Researcher: How does a nanobody grip a largely helical surface where acidic side chains mingle with hydrophobic ones? The target is a bacterial S-adenosylmethionine decarboxylase, and both chains are numbered sequentially.

Target: MTWKNLAPKIVRQRVIIEGTTQKIVSPDAIEDYLLQLSKVLDMRALRDPFTYPAEDKGYGGWIHWVTSGAHFYSYSENWSNPSLFTVDAYTCKPFNAEKAVQFTKEYFNPIEIVWKEVEV

Starting nanobody: QVQLQESGGGLVQAGGSLRLSCTTSGFTLNIYAISWFRQAPGEEREFVGAITWTGRRTDYADSVKGRFTISRDNAKNTFYLQMNSLKTEDTAVYYCAAGRGGLPRDEEDVDYWGQGTQVTVSS

Predicted structure:
Amino acid sequence: MTWKNLAPKIVRQRVIIEGTTQKIVSPDAIEDYLLQLSKVLDMRALRDPFTYPAEDKGYGGWIHWVTSGAHFYSYSENWSNPSLFTVDAYTCKPFNAEKAVQFTKEYFNPIEIVWKEVEV
Amino acid sequence: QVQLQESGGGLVQAGGSLRLSCTTSGFTLNIYAISWFRQAPGEEREFVGAITWTGRRTDYADSVKGRFTISRDNAKNTFYLQMNSLKTEDTAVYYCAAGRGGLPRDEEDVDYWGQGTQVTVSS
Repeated sequence: MTWKNLAPKIVRQRVIIEGTTQKIVSPDAIEDYLLQLSKVLDMRALRDPFTYPAEDKGYGGWIHWVTSGAHFYSYSENWSNPSLFTVDAYTCKPFNAEKAVQFTKEYFNPIEIVWKEVEV
Repeated sequence: QVQLQESGGGLVQAGGSLRLSCTTSGFTLNIYAISWFRQAPGEEREFVGAITWTGRRTDYADSVKGRFTISRDNAKNTFYLQMNSLKTEDTAVYYCAAGRGGLPRDEEDVDYWGQGTQVTVSS
């Protein structure tokens, strides 16, 4: 099926960033990272980010921006060694994906980092 | 260049209070959290407490909870360790430390160390 742009006047941009770290990314880091990512991308948070334990699987978190947002997951060492984190950002306002990636790299200093961008 | 400089150490009577300062410079991004560690003679360096750059999250070792408080002054690029109800077992060299990726709770999490400041608690 070919992608059909159902609303051509609305930018929809996404980036997926993943990295590996020696230790699982903890809730304090997720919260701080999401708040600082908001500033890096010039996105206004509608409320403080939320973090939660995902049982014994790791940690999750999210931040809601005006018509946008980001979700973060870090996976326990039992699933991935070194530990994996993944963050998805979605916006209706153009953002600099390279800036998001560079900030993520600086913040976590990951062993490896990969990313993918989608714009419609 | 990144620099951390502790100050405020000294001799204090048990039950007393002391405030340590950690002045930071040379950081190009506000991505570092600050922690305090301490080392008594003949012992390993141990975690005392930490605070994120934004100040929103803190953590403390069980041995100091309720007695020590970490705070920051962004205008002065300075972090503080307020130590109350001091005990002789708090005697140690106290180190300011900076690390990325969350609160630095272990030495392996630390990117930069200060030189240390001596705290001596007399009975």

Modeller: All structures and binding changes here are computed rather than measured.

Researcher: The binder's Asp109 forms a salt bridge with target Lys23. How does D109Q alter recognition?

Modeller: Predicted recognition worsens, so the start remains the running best. No reliable pose emerges, but neutral glutamine probably misses the attraction to lysine.

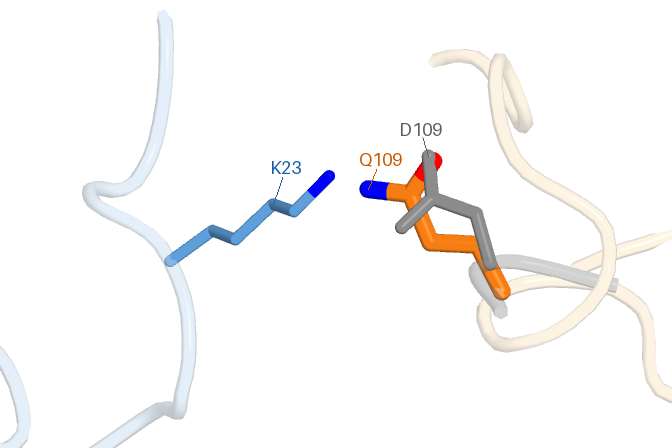
D109Q beside target Lys23, with the old side chain gray, the new one orange and target residues blue. Throughout, dashed lines are the polar contacts of just the one model drawn; the text counts only contacts that most of the models share.

Researcher: Arg56 pairs with target Glu31 and Asp48 and rests on Leu35; Arg100 hydrogen-bonds to the target's Glu106 backbone and contacts Asn109. Does R56K with R100L retain, exceed or fall short of the running best's binding?

Modeller: It falls far short in the prediction, with no dependable pose. Leucine's side chain cannot make that hydrogen bond, though either edit could be responsible.

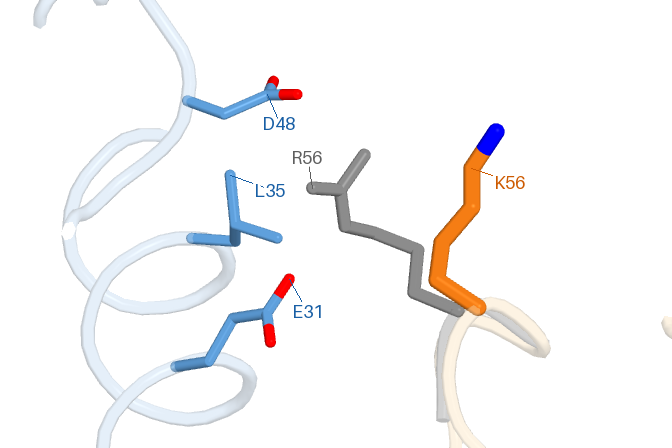
R56K overlaid on the earlier pose, near target Glu31, Leu35 and Asp48.

Researcher: Consider G102S with D109Y. Gly102 grazes target Asp28, Ala29 and Tyr107, while Asp109 pairs with target Lys23. Is binding raised, lowered or preserved?

Modeller: Predicted binding is sharply lowered, and the placement is uncertain. Crowding by serine or the lost charge could contribute.

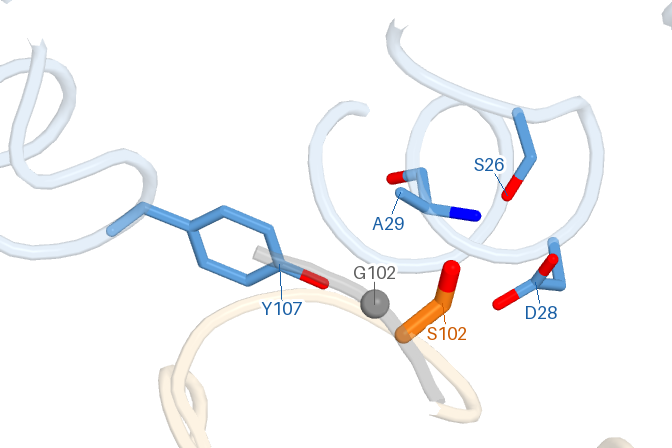
G102S overlaid on the earlier pose, near target Asp28, Ala29 and Tyr107.

Researcher: R57N replaces an arginine lying against target Asp28 and salt-bridging Glu31, and D109F replaces that same partner of Lys23. Is this variant a stronger binder?

Modeller: No, it is predicted to be much weaker. Its contacts are unresolved, but giving up charge pairs in both CDR2 and CDR3 is plausibly costly.

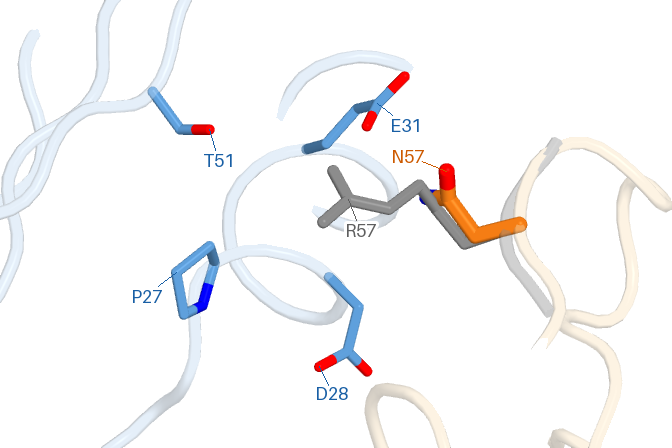
R57N overlaid on the earlier pose, near target Asp28 and Glu31.

Researcher: R100S changes the arginine at target Glu106 and Asn109, and G102Y the glycine skimming target Asp28, Ala29 and Tyr107. Does the pair improve binding?

Modeller: No, computed binding is far worse, without a convincing pose. Serine may be too short to reach the target backbone, or tyrosine too bulky to fit.

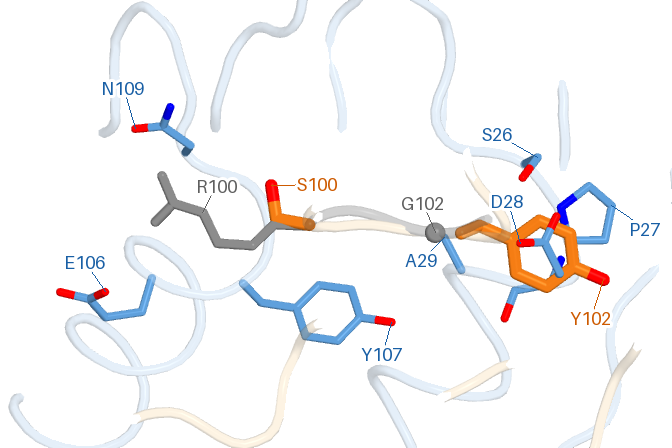
G102Y and R100S overlaid on the earlier pose, near target Asp28, Glu106, Tyr107 and Asn109.

Researcher: Leu103 rests on target Asp28 and hydrogen-bonds to it through its own backbone; Glu108 brushes target Lys23. How would you characterise the impact of L103P with E108G on the bound state?

Modeller: The modelled bound state is greatly destabilised, leaving no trustworthy contacts. Proline lacks the amide hydrogen to donate to aspartate, a possible cause, although the glycine may also loosen the loop.

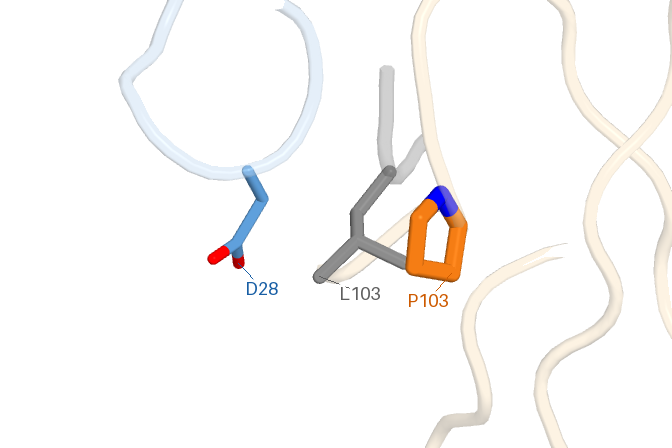
L103P beside target Asp28.

Researcher: The binder's Asp106 also forms a salt bridge with target Lys23. How does D106P alter recognition?

Modeller: Predicted recognition worsens greatly, and no clear pose is found. Proline removes the charge and restricts the backbone, so either effect might explain it.

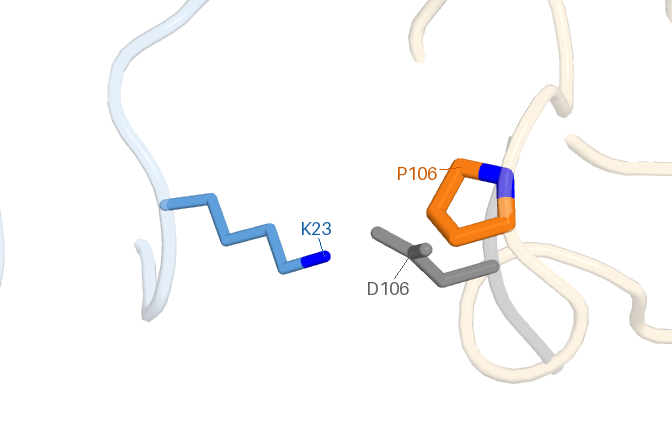
D106P beside target Lys23.

Researcher: Leu29 only brushes target Glu106, as Glu108 does target Lys23. Does L29F with E108S retain, exceed or fall short of the running best's binding?

Modeller: It is predicted to fall short. Phe29 now lies against target Glu106, and Ser108 still grazes Lys23. These contacts don't explain the decline.

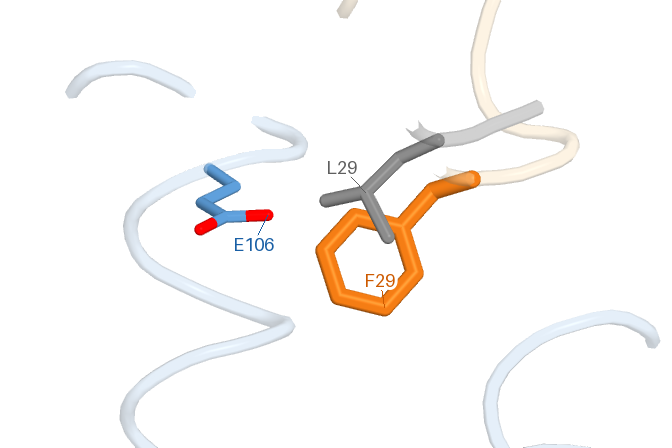
L29F beside target Glu106.

Researcher: Consider T52V with R105I. Thr52 sits against target Asp32, and Arg105 forms a salt bridge with target Asp28. Is binding raised, lowered or preserved?

Modeller: Computed binding drops steeply, with no settled pose. Both edits put hydrocarbon where a polar group faces a carboxylate, probably a poor trade, but their effects can't be separated.

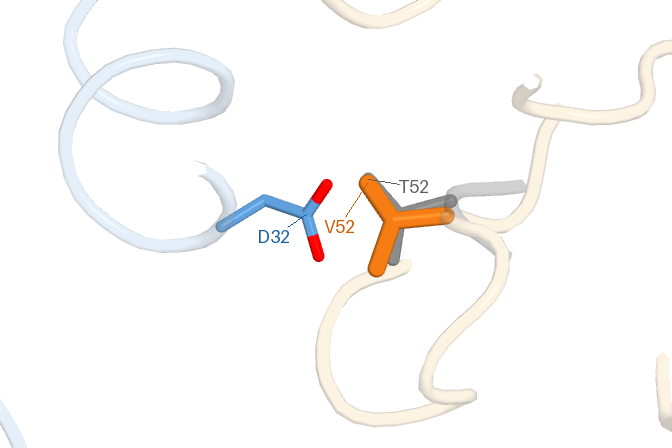
T52V beside target Asp32.

Researcher: R100Q alone replaces the arginine touching the target's Glu106 backbone and Asn109. Is this variant stronger than the running best?

Modeller: No, it is expected to be far weaker, and its pose is uncertain. Glutamine can donate hydrogen bonds too, which suggests that arginine's reach or charge matters here.

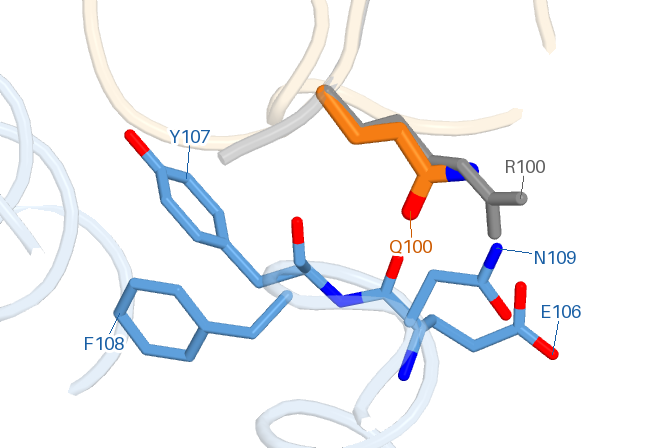
R100Q overlaid on the earlier pose, near target Glu106, Tyr107 and Asn109.

Researcher: Arg56 contacts target Glu31, Leu35 and Asp48, and Arg57 contacts target Asp28 and Glu31. Does R56S with R57Y improve binding?

Modeller: Yes, predicted binding improves, and this variant becomes the running best. Ser56 merely grazes target Leu35, while Tyr57 lies across target Asp28, Glu31 and Asp32 and hydrogen-bonds to Glu31. The ring's broad contact with the helix may outweigh the lost salt bridges, though neither edit is tested alone.

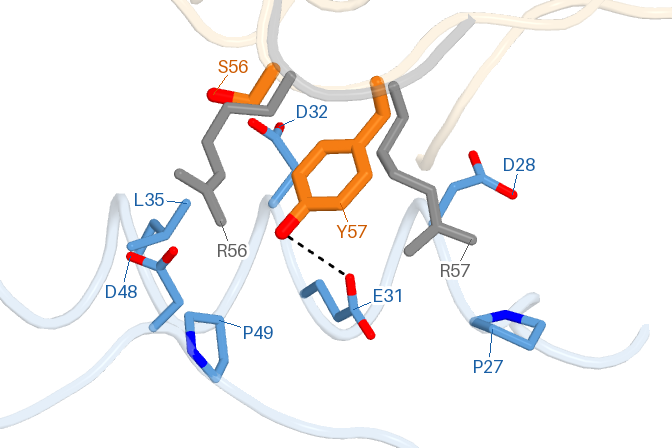
R57Y and R56S near target Asp28, Glu31, Asp32, Leu35 and Asp48.

Researcher: On that new background, Gly102 still lightly touches target Asp28, Ala29 and Tyr107. What does G102K do to the bound state?

Modeller: It is strongly destabilised in the prediction, with no credible pose. Lysine could in principle pair with the aspartate, but there may be no room for it.

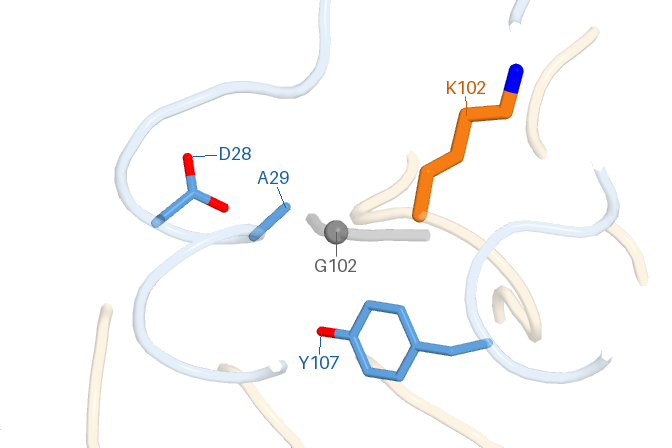
G102K overlaid on the earlier pose, near target Asp28, Ala29 and Tyr107.

Researcher: G102E puts the opposite charge in place of that glycine, beside the same target residues. How does recognition change?

Modeller: Modelled recognition is again much worse, and the contacts are uncertain. Since both charges fare badly, the position probably needs glycine's small size or backbone freedom.

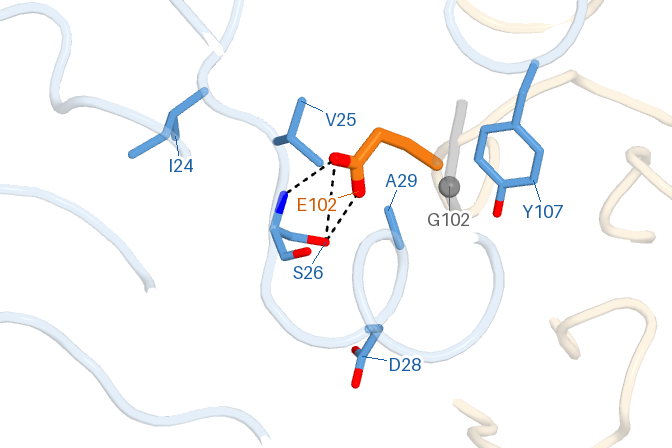
G102E near target Ser26, Asp28, Ala29 and Tyr107.

Researcher: R100G removes the side chain at target Glu106 and Asn109, and R105E reverses the charge paired with target Asp28. Does this variant retain, exceed or fall short of the running best's binding?

Modeller: Its predicted binding falls far short, and it cannot be placed reliably. Glutamate probably repels the aspartate, but losing Arg100 might suffice by itself.

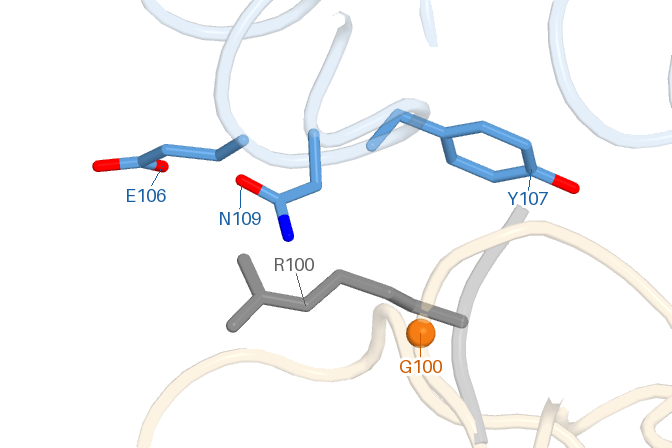
R100G overlaid on the earlier pose, near target Glu106, Tyr107 and Asn109.

Researcher: Consider S56K, at the serine that just reaches target Leu35. Does it raise, lower or preserve binding?

Modeller: It raises predicted binding, so Lys56 joins Tyr57 in the running best. Lysine lies against target Leu35 and forms a salt bridge with Asp48, although the binder's Leu103 loses its backbone hydrogen bond to target Asp28. A hydrocarbon stem with a charged tip seems to suit a leucine next to an acid. That hints that R100L is the costly half of the earlier pairing with R56K, though the residue at 57 differs there.

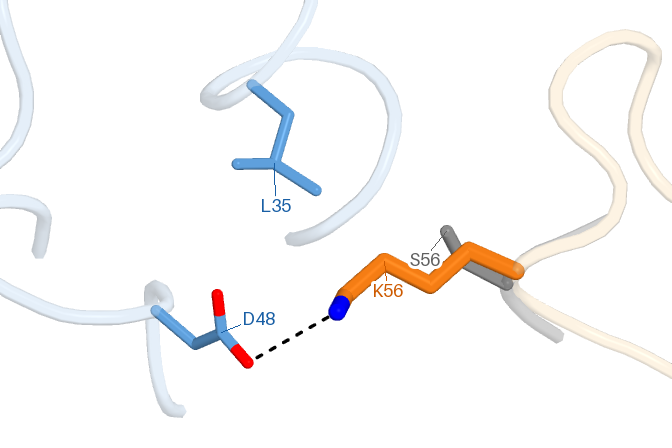
S56K beside target Leu35 and Asp48.

Researcher: Ile31 nestles against target Phe103, Glu106 and Tyr107, and Asp109 pairs with target Lys23. Is the variant with I31L and D109Q a stronger binder?

Modeller: No, it is computed to be much weaker. Leu31 keeps only target Phe103, Gln109 scarcely reaches Lys23, and the binder's Leu29 loses the packing against target Glu106 that it has in the running best. Isoleucine's branching may fit this patch better, but D109Q is unfavourable alone, so leucine's share is unclear.

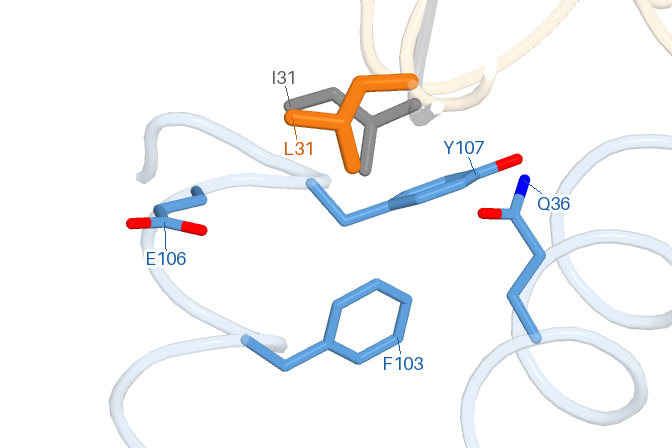
I31L near target Phe103, Glu106 and Tyr107.

Researcher: Lys56 contacts target Leu35 and Asp48, and Asp109 has its salt bridge to target Lys23. Does K56R with D109Y improve binding?

Modeller: No, predicted binding is worse. Arg56 keeps both partners, including the salt bridge, but Tyr57 loses a contact with target Leu35. Tyr109 rests on target Lys23 and hydrogen-bonds to its backbone. That may not repay the lost charge pair, or arginine may disturb its neighbour.

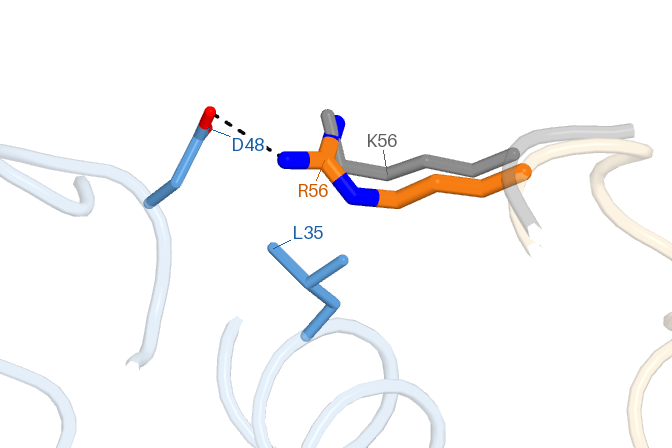
K56R beside target Leu35 and Asp48.

Researcher: Which design is best overall?

Modeller: The one carrying R56K and R57Y relative to the start. It is predicted to bind far better than the starting nanobody, with moderate confidence in its interface.

Final sequence: QVQLQESGGGLVQAGGSLRLSCTTSGFTLNIYAISWFRQAPGEEREFVGAITWTGKYTDYADSVKGRFTISRDNAKNTFYLQMNSLKTEDTAVYYCAAGRGGLPRDEEDVDYWGQGTQVTVSS

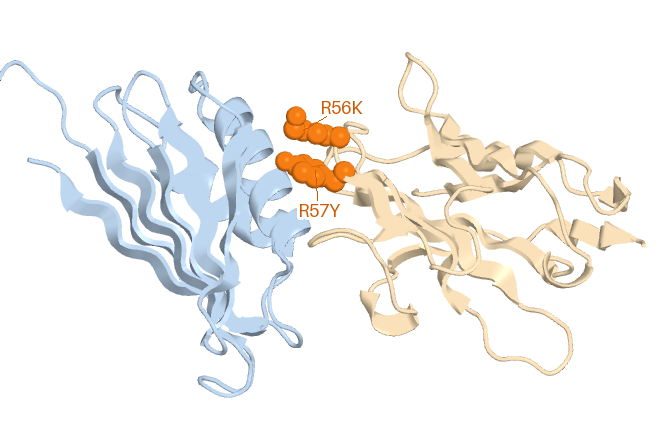
The whole final complex, with the target pale blue, the binder pale orange and the side chains that differ from the start as orange spheres.

Researcher: What does this target want from a binder?

Modeller: In CDR2, the predictions favour Tyr57 spread along the target helix at Glu31, Asp32 and Leu35, beside a long, positive Lys56 reaching past Leu35 to Asp48. Small, polar Thr52 stays against target Asp32. In CDR1, branched Ile31 covers target Phe103 and Tyr107, Leu29 meets target Glu106, and the Asn30 backbone hydrogen-bonds to target Gln36.

In CDR3, they favour Arg100 at the target's Glu106 backbone, glycine at 102, and acidic Asp106 and Asp109 at target Lys23, each supported by single edits. Gly101 bonds backbone to backbone with target Tyr107, while Leu103 and positive Arg105 meet target Asp28. Support for binder positions 29, 31, 52, 103 and 105 is less direct because they change only in paired edits, and 30 and 101 are untested.

The predictions argue against adding a side chain at 102, shortening Arg100, neutralising the partners of target Lys23, or putting proline at the CDR3 contacts tried.